The target is the bacterial large ribosomal subunit protein uL10: MPTAEKETRVRELTEAIARSKSIVLTNFTGMNVDLVTKMRRRLREAHVEYIVEKNTLTKLALAERGVQDLHPYLEGPTGIALGADEIAGAKVLADFAKEFEKPALKAAYVGGQLYDSDGIKILAQLPPREVLLGQLIGALRSPLQGFVGVLSGSLRQLVGTVDAIAKKKQG

The starting binder is a nanobody, numbered sequentially along its chain like the target: QVQLVESGGGLVQPRGSLRLSCAASGFFDSIFEMSWYRQAPGKEREMVSTIEFEDGATNYSDSVKGRFTISRDNAKNTVYLHMNSLKPEDTAVYYCNALASYDDPWGQGTQVTVSS

Folding the sequences together gives this model.
């Protein structure tokens, strides 16, 4: 069954996943080539690799990295965005999908956490890591605005409490 | 990286036939789909035909259905566009494109001219 070529493809994908901090799965059905080219360019500019591979091989690579939670989303035409930071892939893809109505965003795996399509939209609204750290530092300097002022949008990673999840929907 | 080389374009009489070839090289990337597009003067580039490599599924624009056939030579990573019953409206530059793992390259294009 696996040939030397398939083993190499799995190994290369496993290594790409290992160096990434975020994984976003997309469905590129219905995208013409001009859109795919434009999407890959925007992702590349944001230091996000975009990889197309057979779902069966992708499942093997994800399993080697302990990311089996994504397996149910690997059906049909799937592109894999691997970001060098936690947010860039989700943000570029969500902005792109808002502008062009494609691709469909299936799921994401960031910081050990699985996100569905709605969760990806929330991830896309998070400020860059450097801005989050600056907001946290500013919040610690303001006693009344401390952790509350940092919590607009998705709050989970800044506060680390159940209350942060409830506030995501308030925007 | 995958590189695409088109060939087979030229001048042909109406109702004639022509075969375009697109050879893919640089095979460390897997190719999932290859497509033919065309662009007539003053028009936007449009899809002509697509073939998926996993299952051989093909797709055609309405303007070429029944006249054009896309096929693949598994041994050569080469895709063909067999064009029959050619019309002056088929005159265009024909481009090959591949959806590969890490890239979606385009060929340089080959001119097809159907004279009246």
């Amino acid at each position: 069954m696996p040939t030397a070529e398939k083993e190499t493809r799995v190994r290369e994908l496993t290594e790409a996943i290992a160096r990434s901090k975020s994984i976003v799965l997309t469905n590129f059905t219905g995208m013409n080539v001009d859109l795919v080219t434009k999407m890959r360019r925007r992702l590349r500019e944001a230091h996000v690799e975009y990889i197309v591979e057979k779902n069966t091989l992708t499942k093997l690579a994800l399993a080697e990295r302990g990311v089996q939670d994504l397996h149910p989303y690997l059906e049909g035409p799937t592109g894999i965005a691997l970001g060098a930071d936690e947010i860039a892939g989700a943000k570029v893809l969500a902005d792109f999908a808002k502008e062009f109505e494609k691709p469909a965003l299936k799921a994401a795996y960031v910081g050990g956490q699985l996100y569905d399509s709605d969760g990806i939209k929330i991830l896309a609204q998070l400020p860059p890591r450097e801005v989050l750290l600056g907001q946290l530092i500013g919040a610690l300097r303001s006693p009344l605005q401390g952790f509350v002022g940092v919590l607009s949008g998705s709050l989970r990673q800044l506060v680390g409490t159940v209350d942060a999840i409830a506030k995501k929907k308030q925007g | 990286q995958v590189q695409l080389v088109e060939s087979g374009g030229g001048l042909v009489q109406p109702r004639g036939s022509l075969r375009l070839s697109c050879a893919a090289s640089g095979f460390f990337d897997s190719i999932f789909e290859m497509s033919w597009y065309r662009q007539a003067p003053g028009k936007e580039r449009e899809m002509v035909s697509t073939i998926e490599f996993e299952d051989g599924a093909t797709n055609y624009s309405d303007s070429v259905k029944g006249r054009f056939t896309i096929s693949r030579d598994n041994a050569k990573n080469t895709v063909y566009l067999h064009m029959n019953s050619l019309k002056p409206e088929d005159t265009a530059v024909y481009y090959c494109n591949a959806l590969a793992s890490y890239d979606d390259p385009w060929g340089q294009g080959t001119q097809v001219t159907v004279s009246s």

All structures and outcomes here come from computation, not from experiment.

How does F32Y rate as a change to predicted binding? It is most likely harmful. The binder's Phe32, in CDR1, packs against the target's Val52, Glu53 and Lys54, whereas the tyrosine variant cannot be placed with confidence. The added hydroxyl may lack room or a partner there.

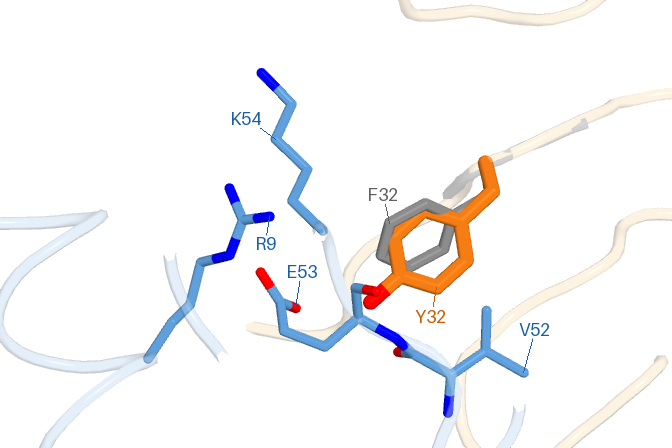
F32Y, overlaid on the earlier pose, is shown near target Val52, Glu53 and Lys54, with the old side chain gray, the new one orange and target residues blue. Only one of the repeated predictions is pictured each time, with dashes for its possible hydrogen bonds; only those that persist from model to model count as bonds in the text.

Is predicted binding impaired by S101T/Y102H? Yes, it is impaired. In CDR3, the binder's Ser101 hydrogen-bonds to target Arg40 and the Val52 backbone, while its Tyr102 rests on target Ile51. The variant has no reliable pose. A smaller, more polar histidine might cover Ile51 poorly, but this trial cannot separate the substitutions.

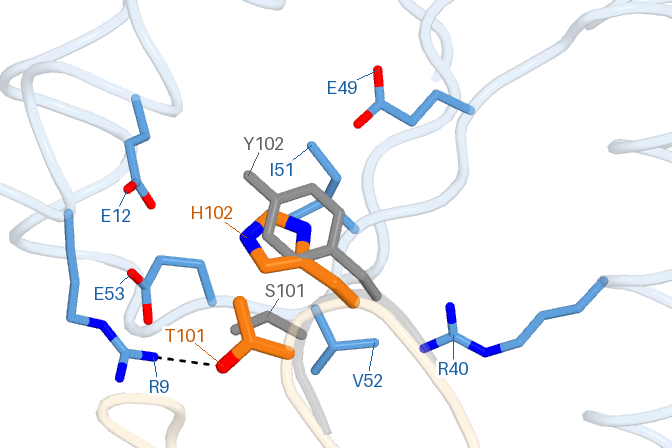
S101T/Y102H is shown with target Arg40, Ile51 and Val52.

Does Y102G/D103E make the nanobody a weaker binder in the model? Yes, a weaker one. Glycine removes the ring that lies against target Ile51 and may loosen CDR3, while the binder's Asp103 only grazes target Arg40 to begin with. Losing the ring seems the likelier cause, though the variant's pose is too uncertain to tell.

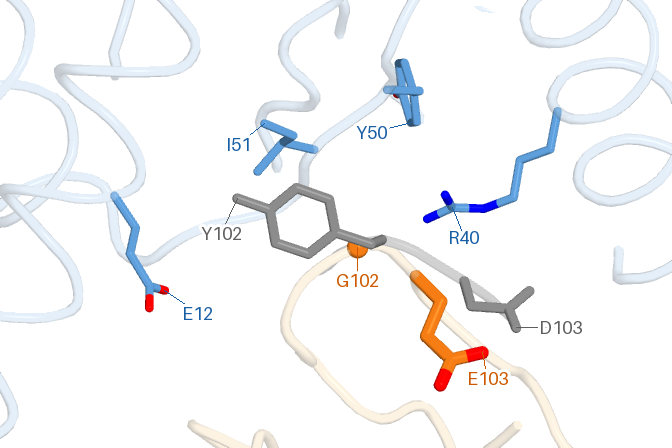
Y102G/D103E is shown with target Glu12, Arg40 and Ile51.

Does E54I/S101V leave the computed affinity intact? No, it drops, and no dependable pose emerges. The binder's Glu54, in CDR2, lies against target Lys54, and isoleucine gives up a charge that suits that neighbour. Valine at binder position 101 lacks the hydroxyl that bonds to the target's Val52 backbone. Either loss could matter.

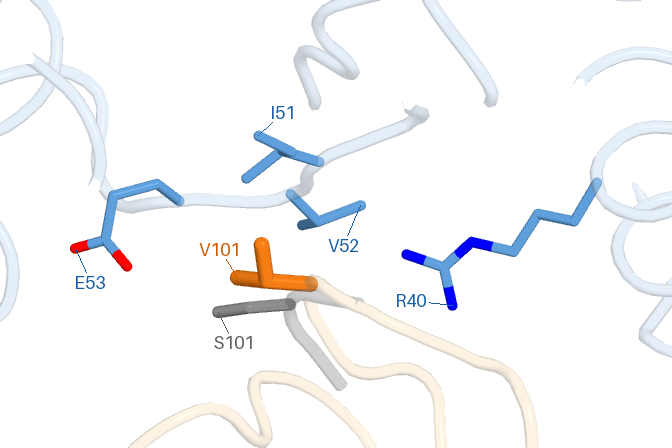
S101V, overlaid on the earlier pose, is shown near target Arg40, Ile51 and Val52.

Is a colleague right to expect L99P/D103E to bind more poorly than the running best? Yes, the prediction agrees. The binder's Leu99, in CDR3, sits against the hydrophobic Phe28 and Val52 of the target. Proline reaches less far and constrains the backbone, so it is a more plausible culprit than the conservative change at 103. The variant's own contacts are unresolved.

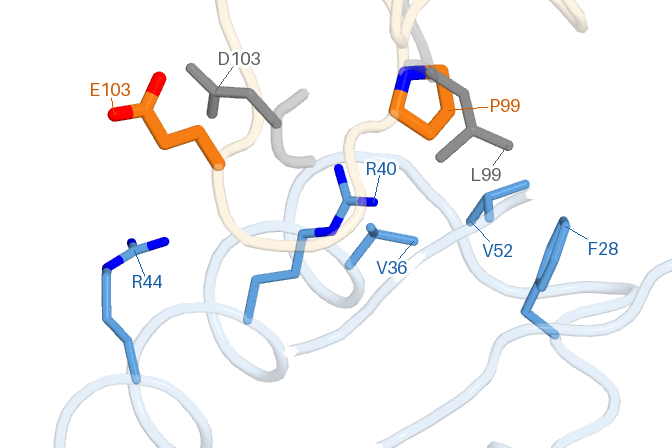
L99P/D103E, overlaid on the earlier pose, is shown near target Phe28, Val36, Arg40 and Val52.

Assume N97I/S101F is introduced: is binding predicted to drop? Yes, it is. The binder's Asn97, in CDR3, packs on target Val33, and its Ser101 lies close along the target's Val52 backbone. The variant finds no convincing pose. Phenylalanine may be too bulky and cannot replace serine's side-chain hydrogen bond, although Ile97 could share the blame.

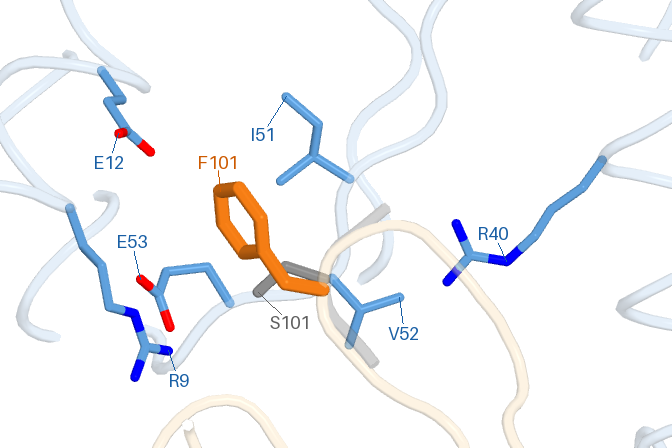
S101F is shown with target Arg40, Ile51 and Val52.

How does E33M rate for predicted binding? It is most likely beneficial, and the variant becomes the running best. The binder's Glu33, in CDR1, has no lasting contact with the target, whereas methionine brushes target Met31 and Val33. In the binder's framework, Tyr37 now packs on target Asp34 and bonds to its backbone, while Tyr37 and Trp106 stop packing on target Val33. Removing a charge beside a hydrophobic patch may matter more than methionine's light contact.

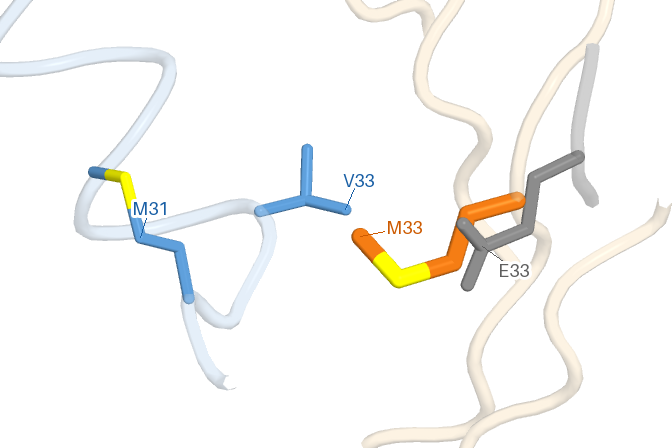
E33M is shown with target Met31 and Val33.

Is modelled binding impaired by L99I/S101Y? Yes, severely. In the running best, Leu99 packs on target Phe28 and Val36, and Ser101 retains its bonds to target Arg40 and Val52. The variant cannot be reliably positioned. A second aromatic residue faring badly at 101 suggests limited space, but isoleucine's different branching may also spoil the fit at 99.

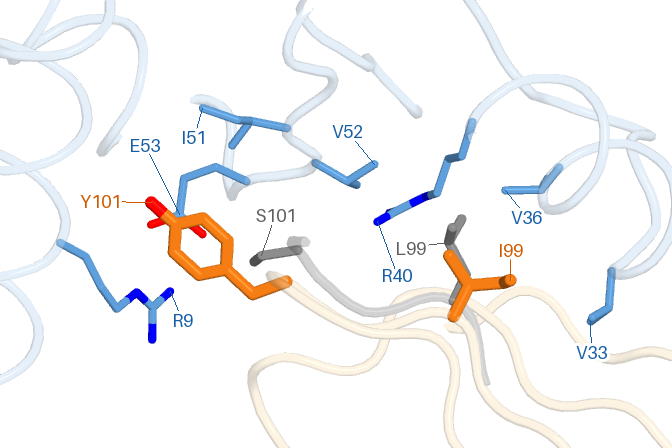
L99I/S101Y is shown with target Val33, Val36, Arg40 and Val52.

Does E54Y/S101T make this a weaker binder in the model? No, a stronger one, and both substitutions carry forward. The binder's Glu54 by now only skims target Gly76 and Pro77, whereas tyrosine packs on both and hydrogen-bonds to the Gly76 backbone. Thr101 preserves serine's bonds. Elsewhere, binder Glu52 gains a hydrogen bond to the target's Gly30 backbone, binder Tyr102 gains one to target Glu12, and binder Asp29 no longer sits near the like-charged target Glu5.

The new ring contacts offer a plausible explanation, though neither substitution is tested alone. Threonine's fit here also suggests that histidine was the trouble in S101T/Y102H.

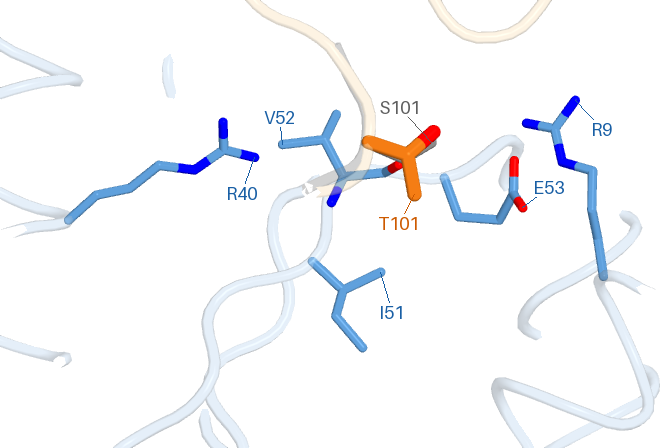
S101T is shown with target Arg40, Ile51 and Val52.

Does N97H/A98F leave the predicted affinity intact? No, it falls sharply. The binder's Asn97 packs on target Val33, which its Ala98 only just reaches. Putting rings at both positions may crowd this spot or distort the base of CDR3, but without a trustworthy pose that remains an inference.

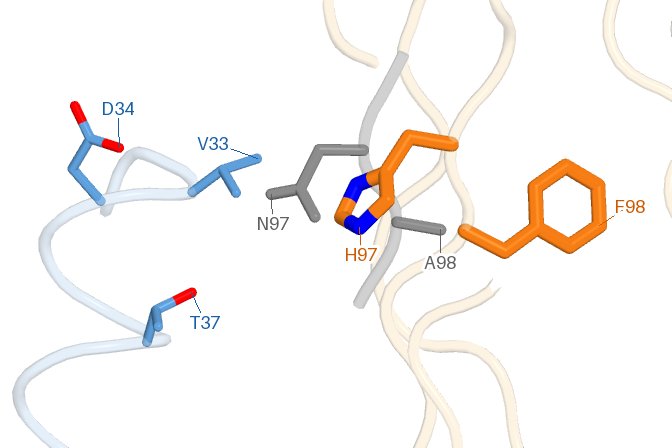
N97H/A98F is shown with target Val33, Asp34 and Thr37.

Is a colleague right to expect E52L to bind more poorly than the running best? No, it is predicted to bind much more strongly and becomes the running best. The binder's Glu52, in CDR2, packs on target Thr29 and bonds to the Gly30 backbone. Leucine gives up that bond but nestles against target Phe28, Thr29 and Pro77. Binder Ser35 also gains a hydrogen bond to the target's Val33 backbone, and binder Leu99 now packs on that valine.

The gain comes despite a lost salt bridge between binder Arg45 and target Asp34. This largely nonpolar patch apparently suits leucine much better than a carboxylate, which is costly to shield from water.

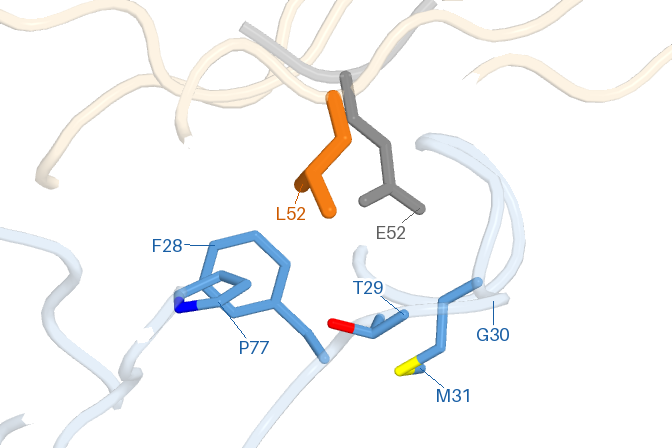
E52L is shown with target Phe28, Thr29, Gly30 and Pro77.

Assume D103E is introduced: is binding predicted to drop? No, it stays about level, and the running best keeps Asp103. Both residues bond to target Arg40 through the binder's backbone, so side-chain length probably matters little. This points to the changes at 102 and 99 as the causes of the earlier losses involving D103E.

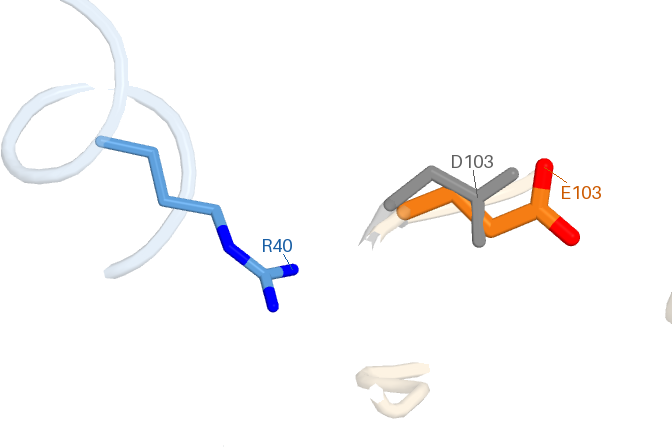
D103E is shown with target Arg40.

How does M34V/A57S rate for predicted binding? It is most likely beneficial, and both substitutions join the running best. At binder position 34, in CDR1, methionine and valine alike make only glancing contact with target Val33. At position 57, in CDR2, neither alanine nor serine steadily touches the target. The contacts do not explain the gain, and neither substitution can be credited alone.

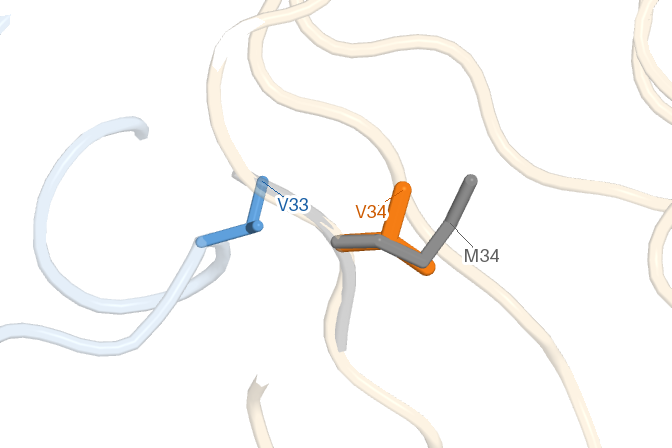
M34V is shown with target Val33.

Is computed binding impaired by D104N? No, it is roughly preserved, and the running best stands. The binder's Asp104, in CDR3, packs on target Thr37 and Arg40, hydrogen-bonding to the former and forming a salt bridge with the latter. Asparagine hydrogen-bonds to both and to the target's Val33 backbone, while packing on Val33 and Thr37. These contacts appear to make up for the lost charge.

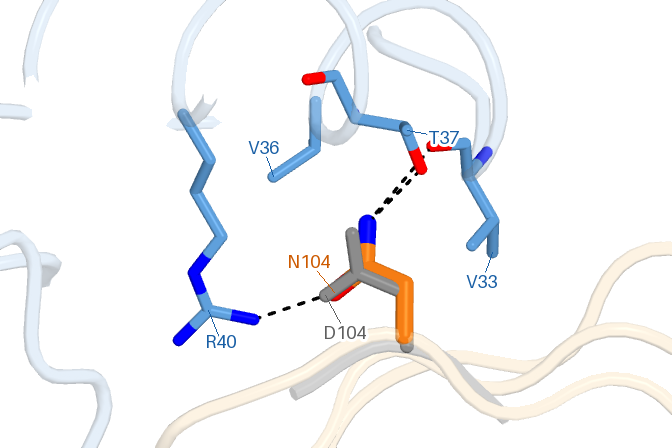
D104N is shown with target Val33, Thr37 and Arg40.

Does D103E weaken predicted binding now that the running best carries M34V/A57S? No, binding is essentially unchanged, and Asp103 stays. The backbone bond to target Arg40 persists. Binder Tyr102 loses its hydrogen bond to target Glu12, which suggests that this bond contributes little.

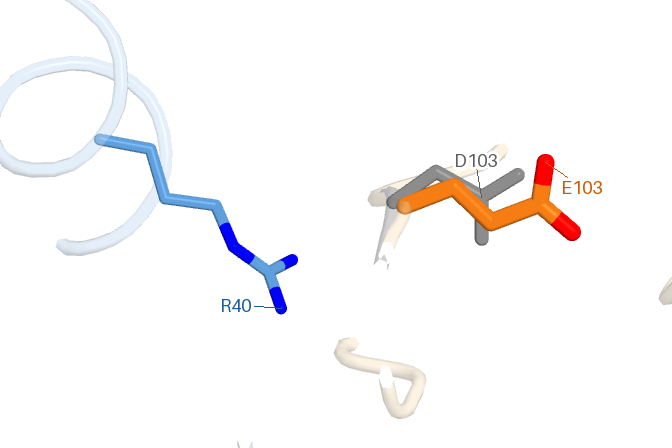
D103E is shown beside target Arg40.

The best design overall carries E33M/M34V/E52L/E54Y/A57S/S101T, has a confidently modelled interface and is predicted to bind far better than the starting nanobody: QVQLVESGGGLVQPRGSLRLSCAASGFFDSIFMVSWYRQAPGKEREMVSTILFYDGSTNYSDSVKGRFTISRDNAKNTVYLHMNSLKPEDTAVYYCNALATYDDPWGQGTQVTVSS

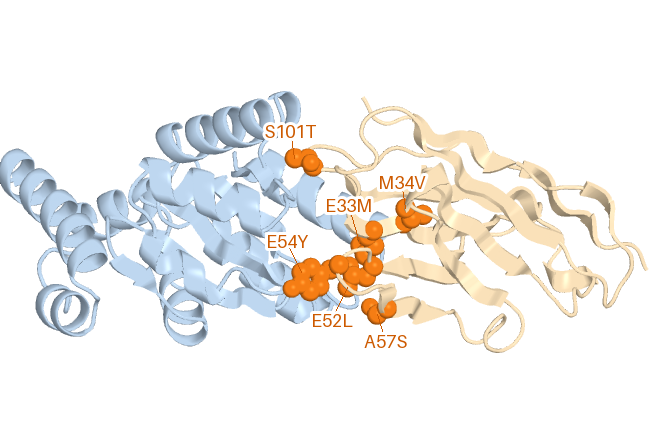
The final complex is shown with the target pale blue, the binder pale orange and the side chains that differ from the start as orange spheres.

The predictions favor hydrophobic coverage of the target's Phe28, Met31, Val33 and Pro77. The clearest evidence comes from replacing the binder's glutamates with Leu52 and Met33, the latter packing on target Phe28, Met31, Asn32 and Val33 in the final model. Binder Leu99 adds to this cluster, and Tyr54, introduced alongside Thr101, covers target Gly76 and Pro77.

Along the target's Ile51 to Lys54, the models favor a binder with phenylalanine at 32, a small hydroxyl-bearing residue at 101 and tyrosine at 102. Target Arg40 is held by the CDR3 backbone and by position 104, where aspartate or asparagine serves, while 103 accepts either acidic residue. The final model also has salt bridges from binder Asp29 to target Arg9 and Lys54, and from binder Arg45 to target Asp34 once more, although Asp29 is back near target Glu5.

The predictions argue against glutamate at binder positions 33 and 52 and tyrosine at 32. More tentatively, since these changes come only in pairs, they discourage bulky or hydroxyl-free residues at 101, enlarging Asn97 or Ala98, and replacing Leu99 or Tyr102.